# A minibinder against ElaA

The target is ElaA, a protein from Gammaproteobacteria, and the sequence used here may represent only part of it. The binding site consists of an exposed strand edge, a neighbouring helix and a largely hydrophobic sheet surface.

Target sequence: MMTWQDLHHSELTVPQLYALLKLRSEVFVVEQQCVYQDVDGDDLVGENRHLLGWRDGELVAYARILKSEEEFAPVVIGRVIVSPPPAVRSSAIS

Starting binder, 64 residues: NIFADELLKLFKKNGIKRVKLTGVKGSKKHVVIPGFEIYEKNIDKVIEVLKEEMDKSYEELKNQ

The predicted pose of the binder on its target:
């Protein structure tokens, strides 16, 4: 079972921020080779939050929650990732 | 995307309406979910459901 943190961006420690950016870069930049800017300026502003899921001290699940200060504006949940366990990643070379 | 389909079914089951999917394609190694827009009033329940499905997805990946 994962240990969850739901953090306002101002609550992130430097190691937590680095871990989430590392995971996002691995998935969206390296694996998917997306042409958009992954670190897009929305990570540390406003009322935005970060959902971190930990297993055995490793960040293995993540989502970004973008919340506008405008009333009735939609909340955007994106950058959603679930990582395989280290043993599965080691055996799946691509 | 099987994970996205299951998540949307659970949202409907919990009375969460008008979830608009956005985002990126899936990954071969990771489970990646398209981004989605929700109403603010539903955020707590959406996060609760999302956490449950992400934990379940991890267990499924572990068993591969």
């Amino acid at each position: 079972m994962m240990t969850w943190q739901d953090l306002h961006h101002s609550e992130l420690t430097v190691p937590q921020l680095y871990a989430l950016l590392k995971l996002r870069s691995e998935v969206f930049v390296v694996e998917q080779q997306c042409v958009y800017q992954d670190v897009d300026g929305d990570d540390l502003v406003g009322e935005n939050r970060h959902l971190l899921g930990w297993r055995d001290g490793e960040l293995v699940a993540y989502a970004r929650i973008l919340k506008s200060e405008e009333e009735f504006a939609p909340v955007v949940i994106g950058r959603v990732i679930v990582s395989p366990p280290p043993a599965v990643r080691s055996s799946a070379i691509s | 995307n099987i994970f996205a389909d299951e998540l949307l079914k659970l949202f409907k089951k919990n009375g969460i309406k008008r979830v608009k999917l956005t985002g990126v394609k899936g990954s071969k190694k990771h489970v990646v979910i398209p981004g989605f827009e929700i109403y603010e009033k539903n955020i707590d329940k959406v996060i609760e459901v999302l956490k449950e499905e992400m934990d379940k997805s991890y267990e499924e990946l572990k068993n591969q």

The binder's third strand pairs with the target's backbone at Val75, Ile77, Val80 and Val82. The loop before that strand meets target Glu31, while the binder's second helix lies across target Trp4, Leu51 and Val82.

All structures and effects described here come from computational prediction, not measurement, and real binding may differ. Each design carries substitutions in the binder and is compared with the reference, the best design up to that point.

## Design 1: Leu61 to Phe

Leu61, in the second helix, rests against target Val82 and Pro84. Replacing it with Phe is predicted to be neutral, so the starting design remains the reference. The ring also reaches target Ser83 and Pro85, but binder Gly26 loses its backbone hydrogen bond to target Gln32, which may offset the gain.

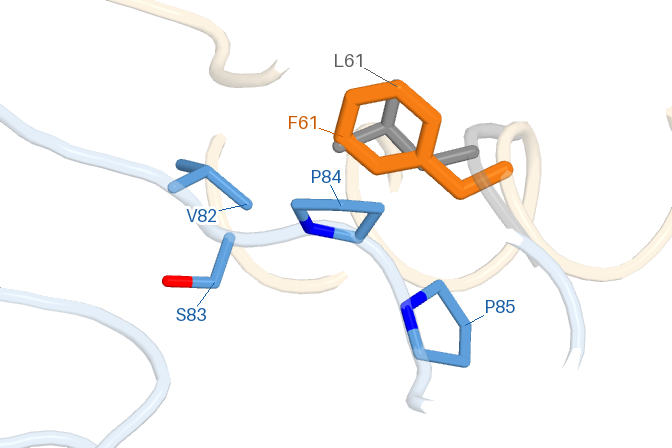
Leu61 to Phe beside target Val82, Ser83, Pro84 and Pro85, with the old side chain in gray, the new one in orange and target residues in blue. Throughout, dashed lines are the polar contacts of just the one model drawn; the text follows the consensus of the predictions, so the two can differ.

## Design 2: Pro34 to Glu and Asp55 to Glu

Pro34, in the pairing strand, has no stable target contact, and helical Asp55 hydrogen-bonds to the backbone of target Met2. With Glu at both positions, predicted affinity rises, and this becomes the reference.

Glu34 forms a backbone hydrogen bond with target Arg79, plausibly helped by having the amide hydrogen that proline lacks. The longer Glu55 lies against target Met2 and Trp4 and hydrogen-bonds to the latter. Either substitution could account for the improvement.

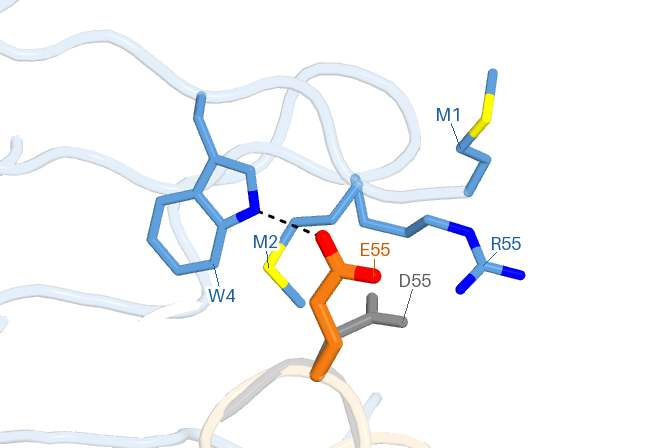
Asp55 to Glu near target Met1, Met2, Trp4 and Arg55.

## Design 3: Glu37 to Pro

Glu37 sits in the pairing strand against target Pro74. The Pro variant is predicted to bind worse and is dropped. It still touches Pro74, but binder Val31 no longer nestles against target Val82. Proline's constrained backbone probably disturbs the strand beyond the substituted position.

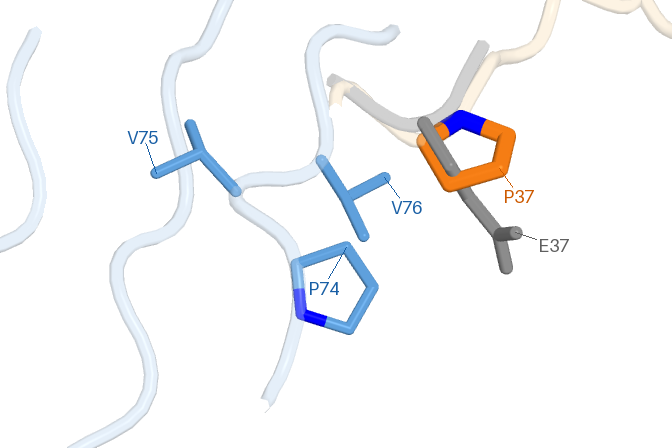
Glu37 to Pro beside target Pro74, Val75 and Val76.

## Design 4: Tyr39 to Phe and Lys51 to Met

Tyr39, on the strand, contacts target Pro74, while Lys51, on the helix, contacts target Trp4 and Leu51. Predicted affinity is essentially unchanged by the pair, and the reference stands. Both new residues keep those partners, suggesting that the ring and the aliphatic chain matter more than the hydroxyl and the charge.

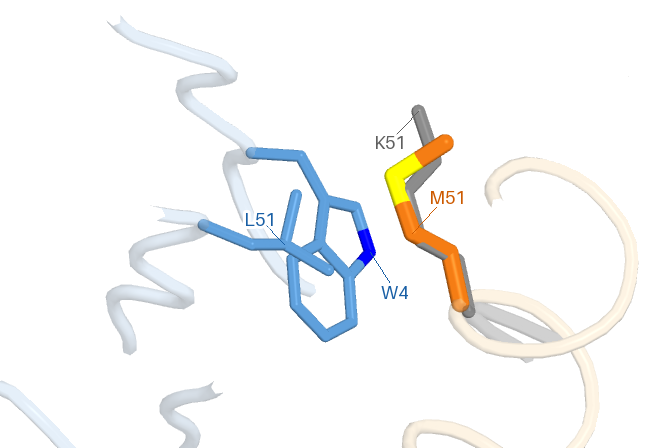
Lys51 to Met against target Trp4 and Leu51.

## Design 5: Lys29 to Tyr and Lys62 to Tyr

Loop residue Lys29 leans on target Glu31, and Lys62, near the helix end, is close to the like charge of target Arg55. The double substitution is predicted to be deleterious and is not kept.

Tyr29 stays against Glu31, and Tyr62 meets target Ser83, Pro84 and Pro85. Removing a positive charge beside Glu31 may cost more than relieving the repulsion gains, although the two effects are not separated.

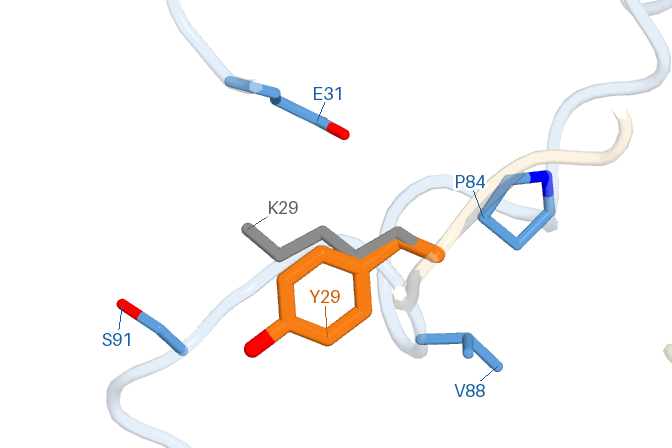
Lys29 to Tyr, with target Glu31, Pro84, Val88 and Ser91.

## Design 6: Glu53 to Phe

Glu53 belongs to the second helix and makes no lasting contact with the target. Changing it to Phe is predicted to be beneficial, giving a new reference.

Phe53 has no stable target partner either. Elsewhere, binder Val32 gains contact with target Val27, and binder Met54 loses target Val80. The contacts offer no clear explanation, and the effect may act through the binder's own fold.

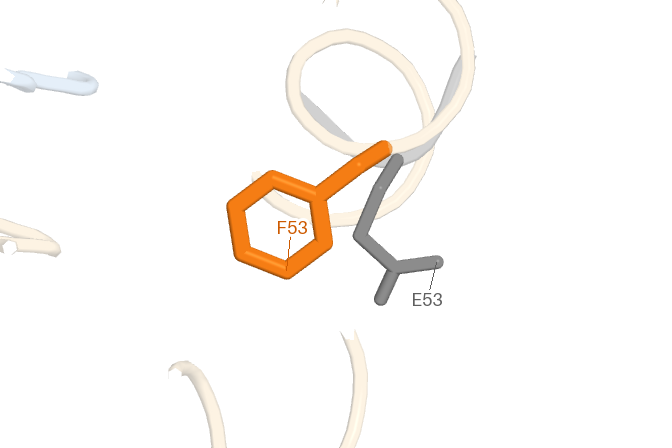
Glu53 to Phe, with no target residue close enough to be drawn.

## Design 7: His30 to Gln and Phe36 to Ala

Loop residue His30 touches target Val27 and Ile81 through Pro84, and hydrogen-bonds to Glu31 and Ser83. Strand residue Phe36 contacts target Ile77 through both ring and backbone. The Gln and Ala design is predicted to bind better and takes over as the reference.

Gln30 hydrogen-bonds to target Glu31 and Gln32 while still touching Ser83. Ala36 keeps just the backbone bond to Ile77. A flexible amide may suit the polar patch on the target helix, but neither substitution can be credited alone.

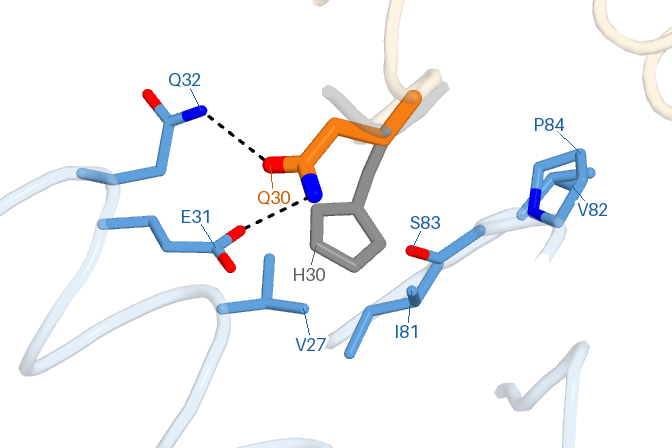
His30 to Gln among target Val27, Glu31, Gln32 and Ile81 through Pro84.

## Design 8: Val31 to Arg and Met54 to Tyr

Val31 pairs its backbone with target Val82, and Met54 reaches from the helix to target Trp4, Leu51 and Val82. Predicted affinity falls sharply with these substitutions, and both are discarded.

Arg31 keeps the pairing and adds a salt bridge to target Glu31. Tyr54 reaches target Ala61, Val80, Ile81 and the Tyr62 backbone. However, binder Glu55 no longer lies against target Met2 and Trp4, and binder Gln30 leaves target Ser83. The larger side chains may be prying their neighbours away.

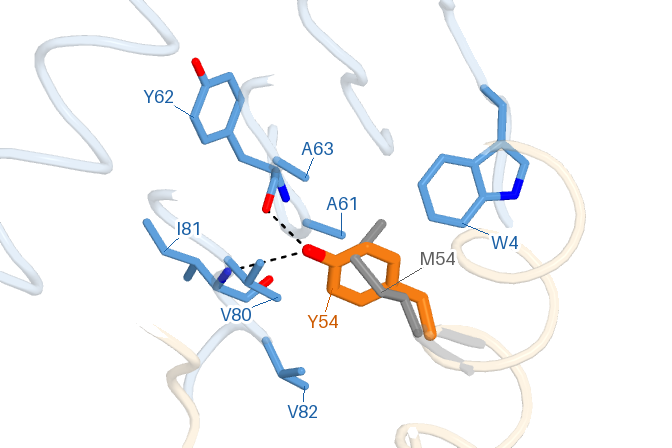
Met54 to Tyr among target Trp4, Ala61, Tyr62, Val80, Ile81 and Val82.

## Design 9: Leu61 to Tyr and Lys62 to Trp

Leu61 covers target Val82 and Pro84, while Lys62 touches target Val88 and lies near Arg55. This design scores far below the reference and is set aside.

Trp62 finds Pro84, but Tyr61 has no stable target contact, and binder Ser57 loses Val82. Since Phe61 was tolerated, a ring at 61 is unlikely to be the whole problem. The added hydroxyl, the bulky Trp or their combination may unseat the helix end.

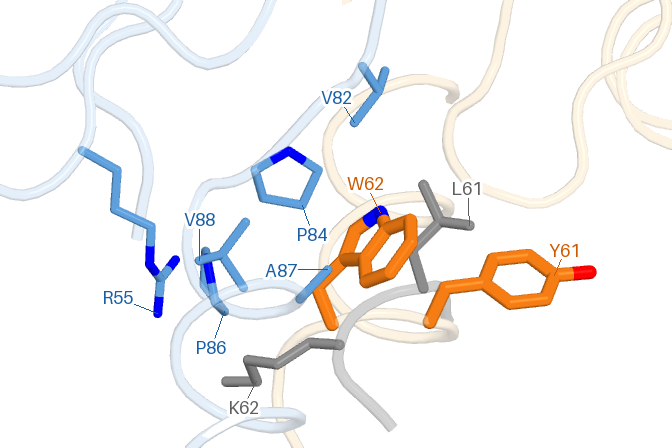
Leu61 to Tyr and Lys62 to Trp near target Arg55, Val82, Pro84 and Val88.

## Design 10: Glu55 to Asp

Glu55 contacts target Met2 and hydrogen-bonds to Trp4. Restoring Asp is predicted to be neutral, so Glu stays. Asp55 hydrogen-bonds to both Trp4 and the Met2 backbone. Either acid seems adequate, which points to Pro34 to Glu as the likelier source of the gain in design 2.

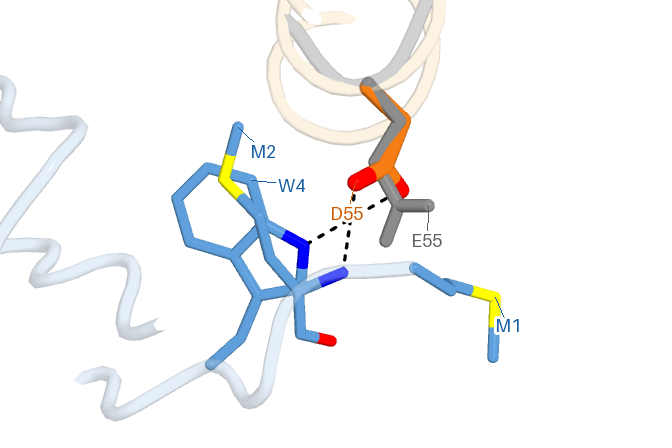
Glu55 to Asp beside target Met1, Met2 and Trp4.

## Design 11: Glu37 to Val and Met54 to Val

Glu37 touches target Pro74, and Met54 touches target Trp4, Leu51 and Val82. With Val at both positions, the design scores level with the reference and does not replace it. Val37 retains Pro74, while Val54 trades Leu51 for target Met2. A small hydrophobic residue appears sufficient at both sites, and Val suits a strand far better than Pro does.

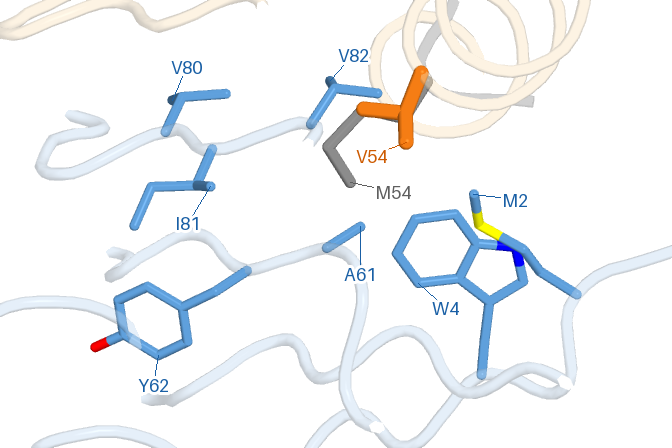
Met54 to Val near target Met2, Trp4, Val80 and Val82.

## Design 12: Gln30 to His and Tyr39 to Thr

Gln30 hydrogen-bonds to target Glu31 and Gln32, and Tyr39 rests on target Pro74. Predicted affinity is lower for this pair, which is not carried forward. His30 keeps the bond to Glu31 but not to Gln32. Thr39 only grazes Pro74, and binder Glu37 loses that contact too. Either end of the strand could be responsible.

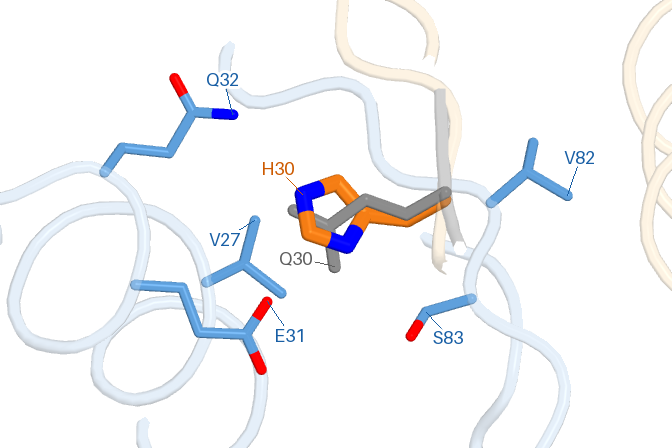
Gln30 to His near target Val27, Glu31, Gln32 and Ser83.

## Design 13: Gln30 to Met and Tyr58 to Asn

Gln30 bonds to target Glu31 and Gln32, while helical Tyr58 spans target Met2, Arg55, Val60, Val82 and Pro84. The substitutions together are predicted to be deleterious, and the reference is retained.

Met30 touches target Val27, Glu31 and Ser83 but cannot replace the hydrogen bonds. Asn58 bonds to Arg55 yet gives up Val60 and Pro84. Lost polar pairing and reduced hydrophobic coverage are both plausible causes.

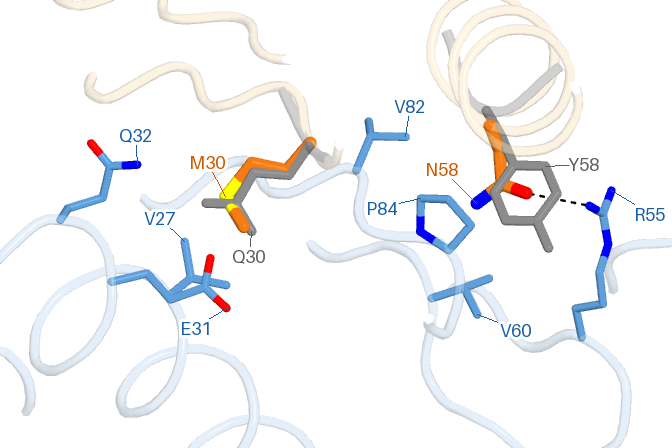
Gln30 to Met and Tyr58 to Asn, with target Glu31, Gln32, Arg55, Val60, Val82 and Pro84.

## Design 14: Tyr39 to Leu

Tyr39 lays its ring against target Pro74. The Leu variant is predicted to bind worse and is rejected. Leu39 holds no stable target contact, and binder Glu37 also leaves Pro74. A new salt bridge from binder Glu40 to target Lys67 does not compensate. Alongside the Phe and Thr variants, this suggests that Pro74 favors a flat aromatic face.

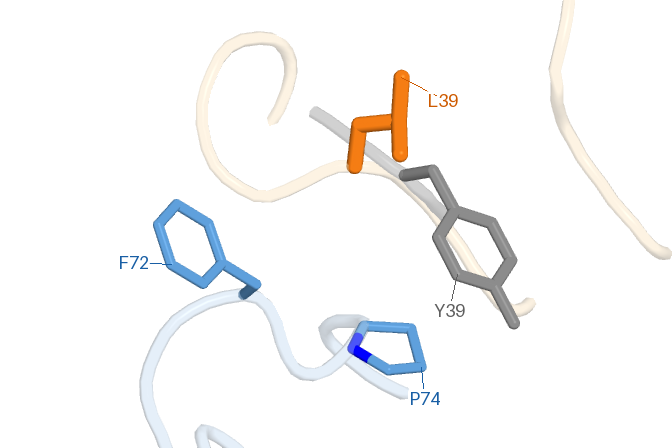
Tyr39 to Leu beside target Phe72 and Pro74.

## Design 15: Ala36 to Lys

Ala36 pairs its backbone with target Ile77. With Lys here, predicted affinity falls, so Ala is kept.

The binder shifts on the target. Lys36 forms a salt bridge with target Glu47 and pairs with Ala73 instead, while binder Gln30 loses its bonds to target Glu31 and Gln32. Bulky Phe36 was compatible with the original pairing, so charge is a likelier cause than size.

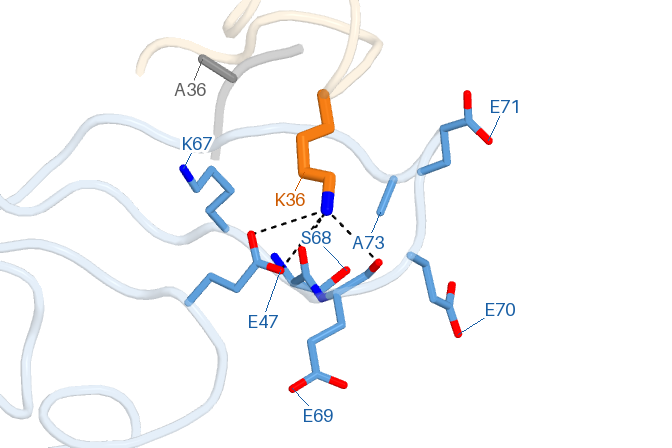
Ala36 to Lys near target Glu47, Lys67, Ser68, Glu71 and Ala73, with the old binder laid onto the new pose.

## Design 16: Gln64 to Met

Gln64, the binder's last residue, only brushes target Arg89. Met is predicted to be neutral and is not adopted. It makes no stable target contact, as might be expected of a terminus at the fringe of the site.

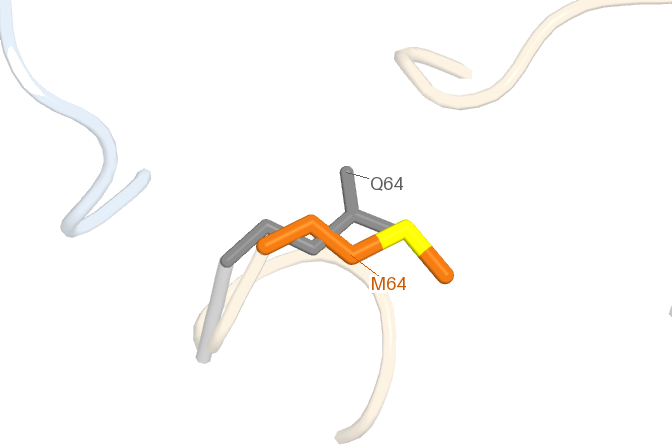
Gln64 to Met, with no target residue close enough to be drawn.

## Design 17: Val31 to Pro and Ile38 to Phe

Val31 and Ile38 pair their backbones with target Val82 and Val75 respectively, and Ile38 also touches target Ile77. Predicted affinity is much lower with Pro and Phe, and neither is kept.

Phe38 preserves both interactions, whereas Pro31 loses its backbone bond and only skims target Val80 through Val82. Proline cannot donate a backbone hydrogen bond, making it the likelier culprit, though Phe38 is not tested alone.

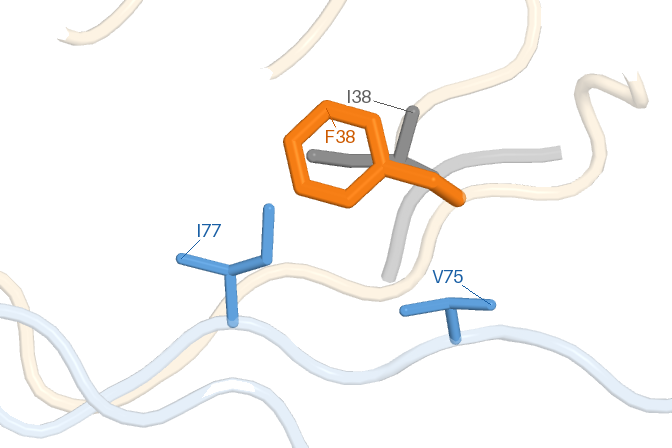
Ile38 to Phe beside target Val75 and Ile77.

## Design 18: Ile38 to Val

Ile38 bonds to the backbone of target Val75 and sits against Ile77. Shortening it to Val leaves predicted affinity about the same, and the reference holds. Both interactions survive, so the extra carbon of Ile appears dispensable.

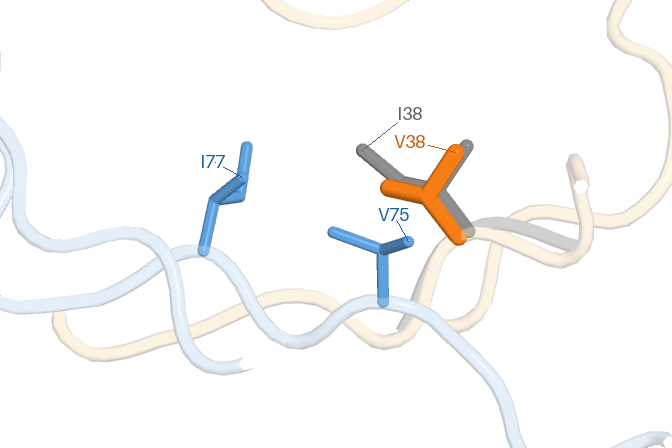
Ile38 to Val beside target Val75 and Ile77.

## Design 19: Lys29 to Arg and Tyr58 to Val

Lys29 forms a salt bridge with target Glu31, and Tyr58 covers target Met2, Arg55, Val60, Val82 and Pro84. This design scores below the reference and is not retained.

Despite its charge, Arg29 loses the salt bridge and only skirts target Val82 through Pro84. Val58, like Asn58, fails to reach Val60 and Pro84. Either loss could explain the result.

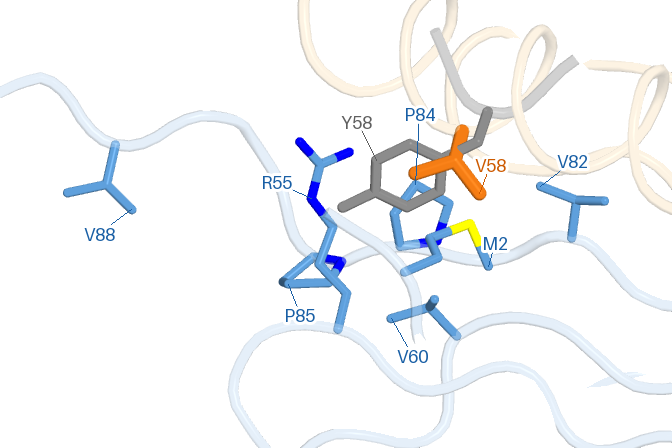
Tyr58 to Val among target Met2, Arg55, Val60, Val82 and Pro84.

## The final design

The best design overall is design 7, which carries Pro34 to Glu, Asp55 to Glu, Glu53 to Phe, His30 to Gln and Phe36 to Ala. It is predicted to bind far better than the starting binder, and its interface is modelled with confidence.

Final sequence: NIFADELLKLFKKNGIKRVKLTGVKGSKKQVVIEGAEIYEKNIDKVIEVLKEFMEKSYEELKNQ

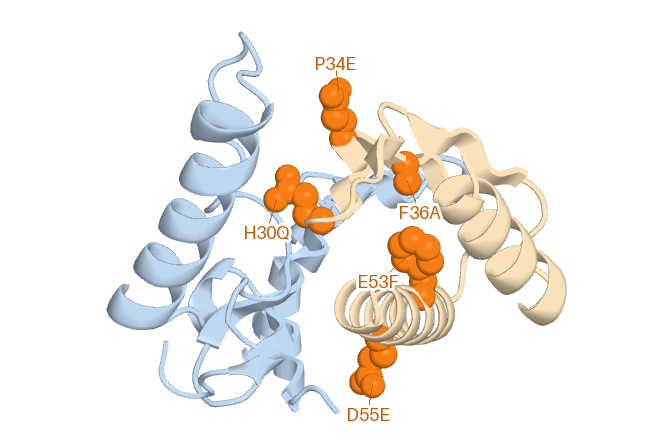
The final complex, with the target in pale blue, the binder in pale orange and side chains that differ from the start as orange spheres.

## What ElaA wants from a binder

The predictions favor an uninterrupted strand, with binder positions 31, 33, 36 and 38 paired to target Val82, Val80, Ile77 and Val75. Ala suffices at 36, Ile or Val serves at 38, and an aromatic ring at 39 suits target Pro74. Proline in this strand and Lys at 36 are best avoided.

In the preceding loop, the favored combination is Lys29 and Gln30, offering charge and hydrogen bonds to target Glu31 and Gln32, although neither is tested alone.

Along the helix, the predictions favor hydrophobic coverage of target Trp4, Leu51 and Val82. This means a long aliphatic chain at 51, Met or Val at 54, Leu or Phe at 61 and probably a broad ring at 58, with either acid at 55. Phe53 is favored without a stable target contact. Designs that combine Arg31 with Tyr54, or place an aromatic residue at 62, fare worse in the predictions, so added contacts seem worthwhile only when the strand pairing and helix seating are preserved.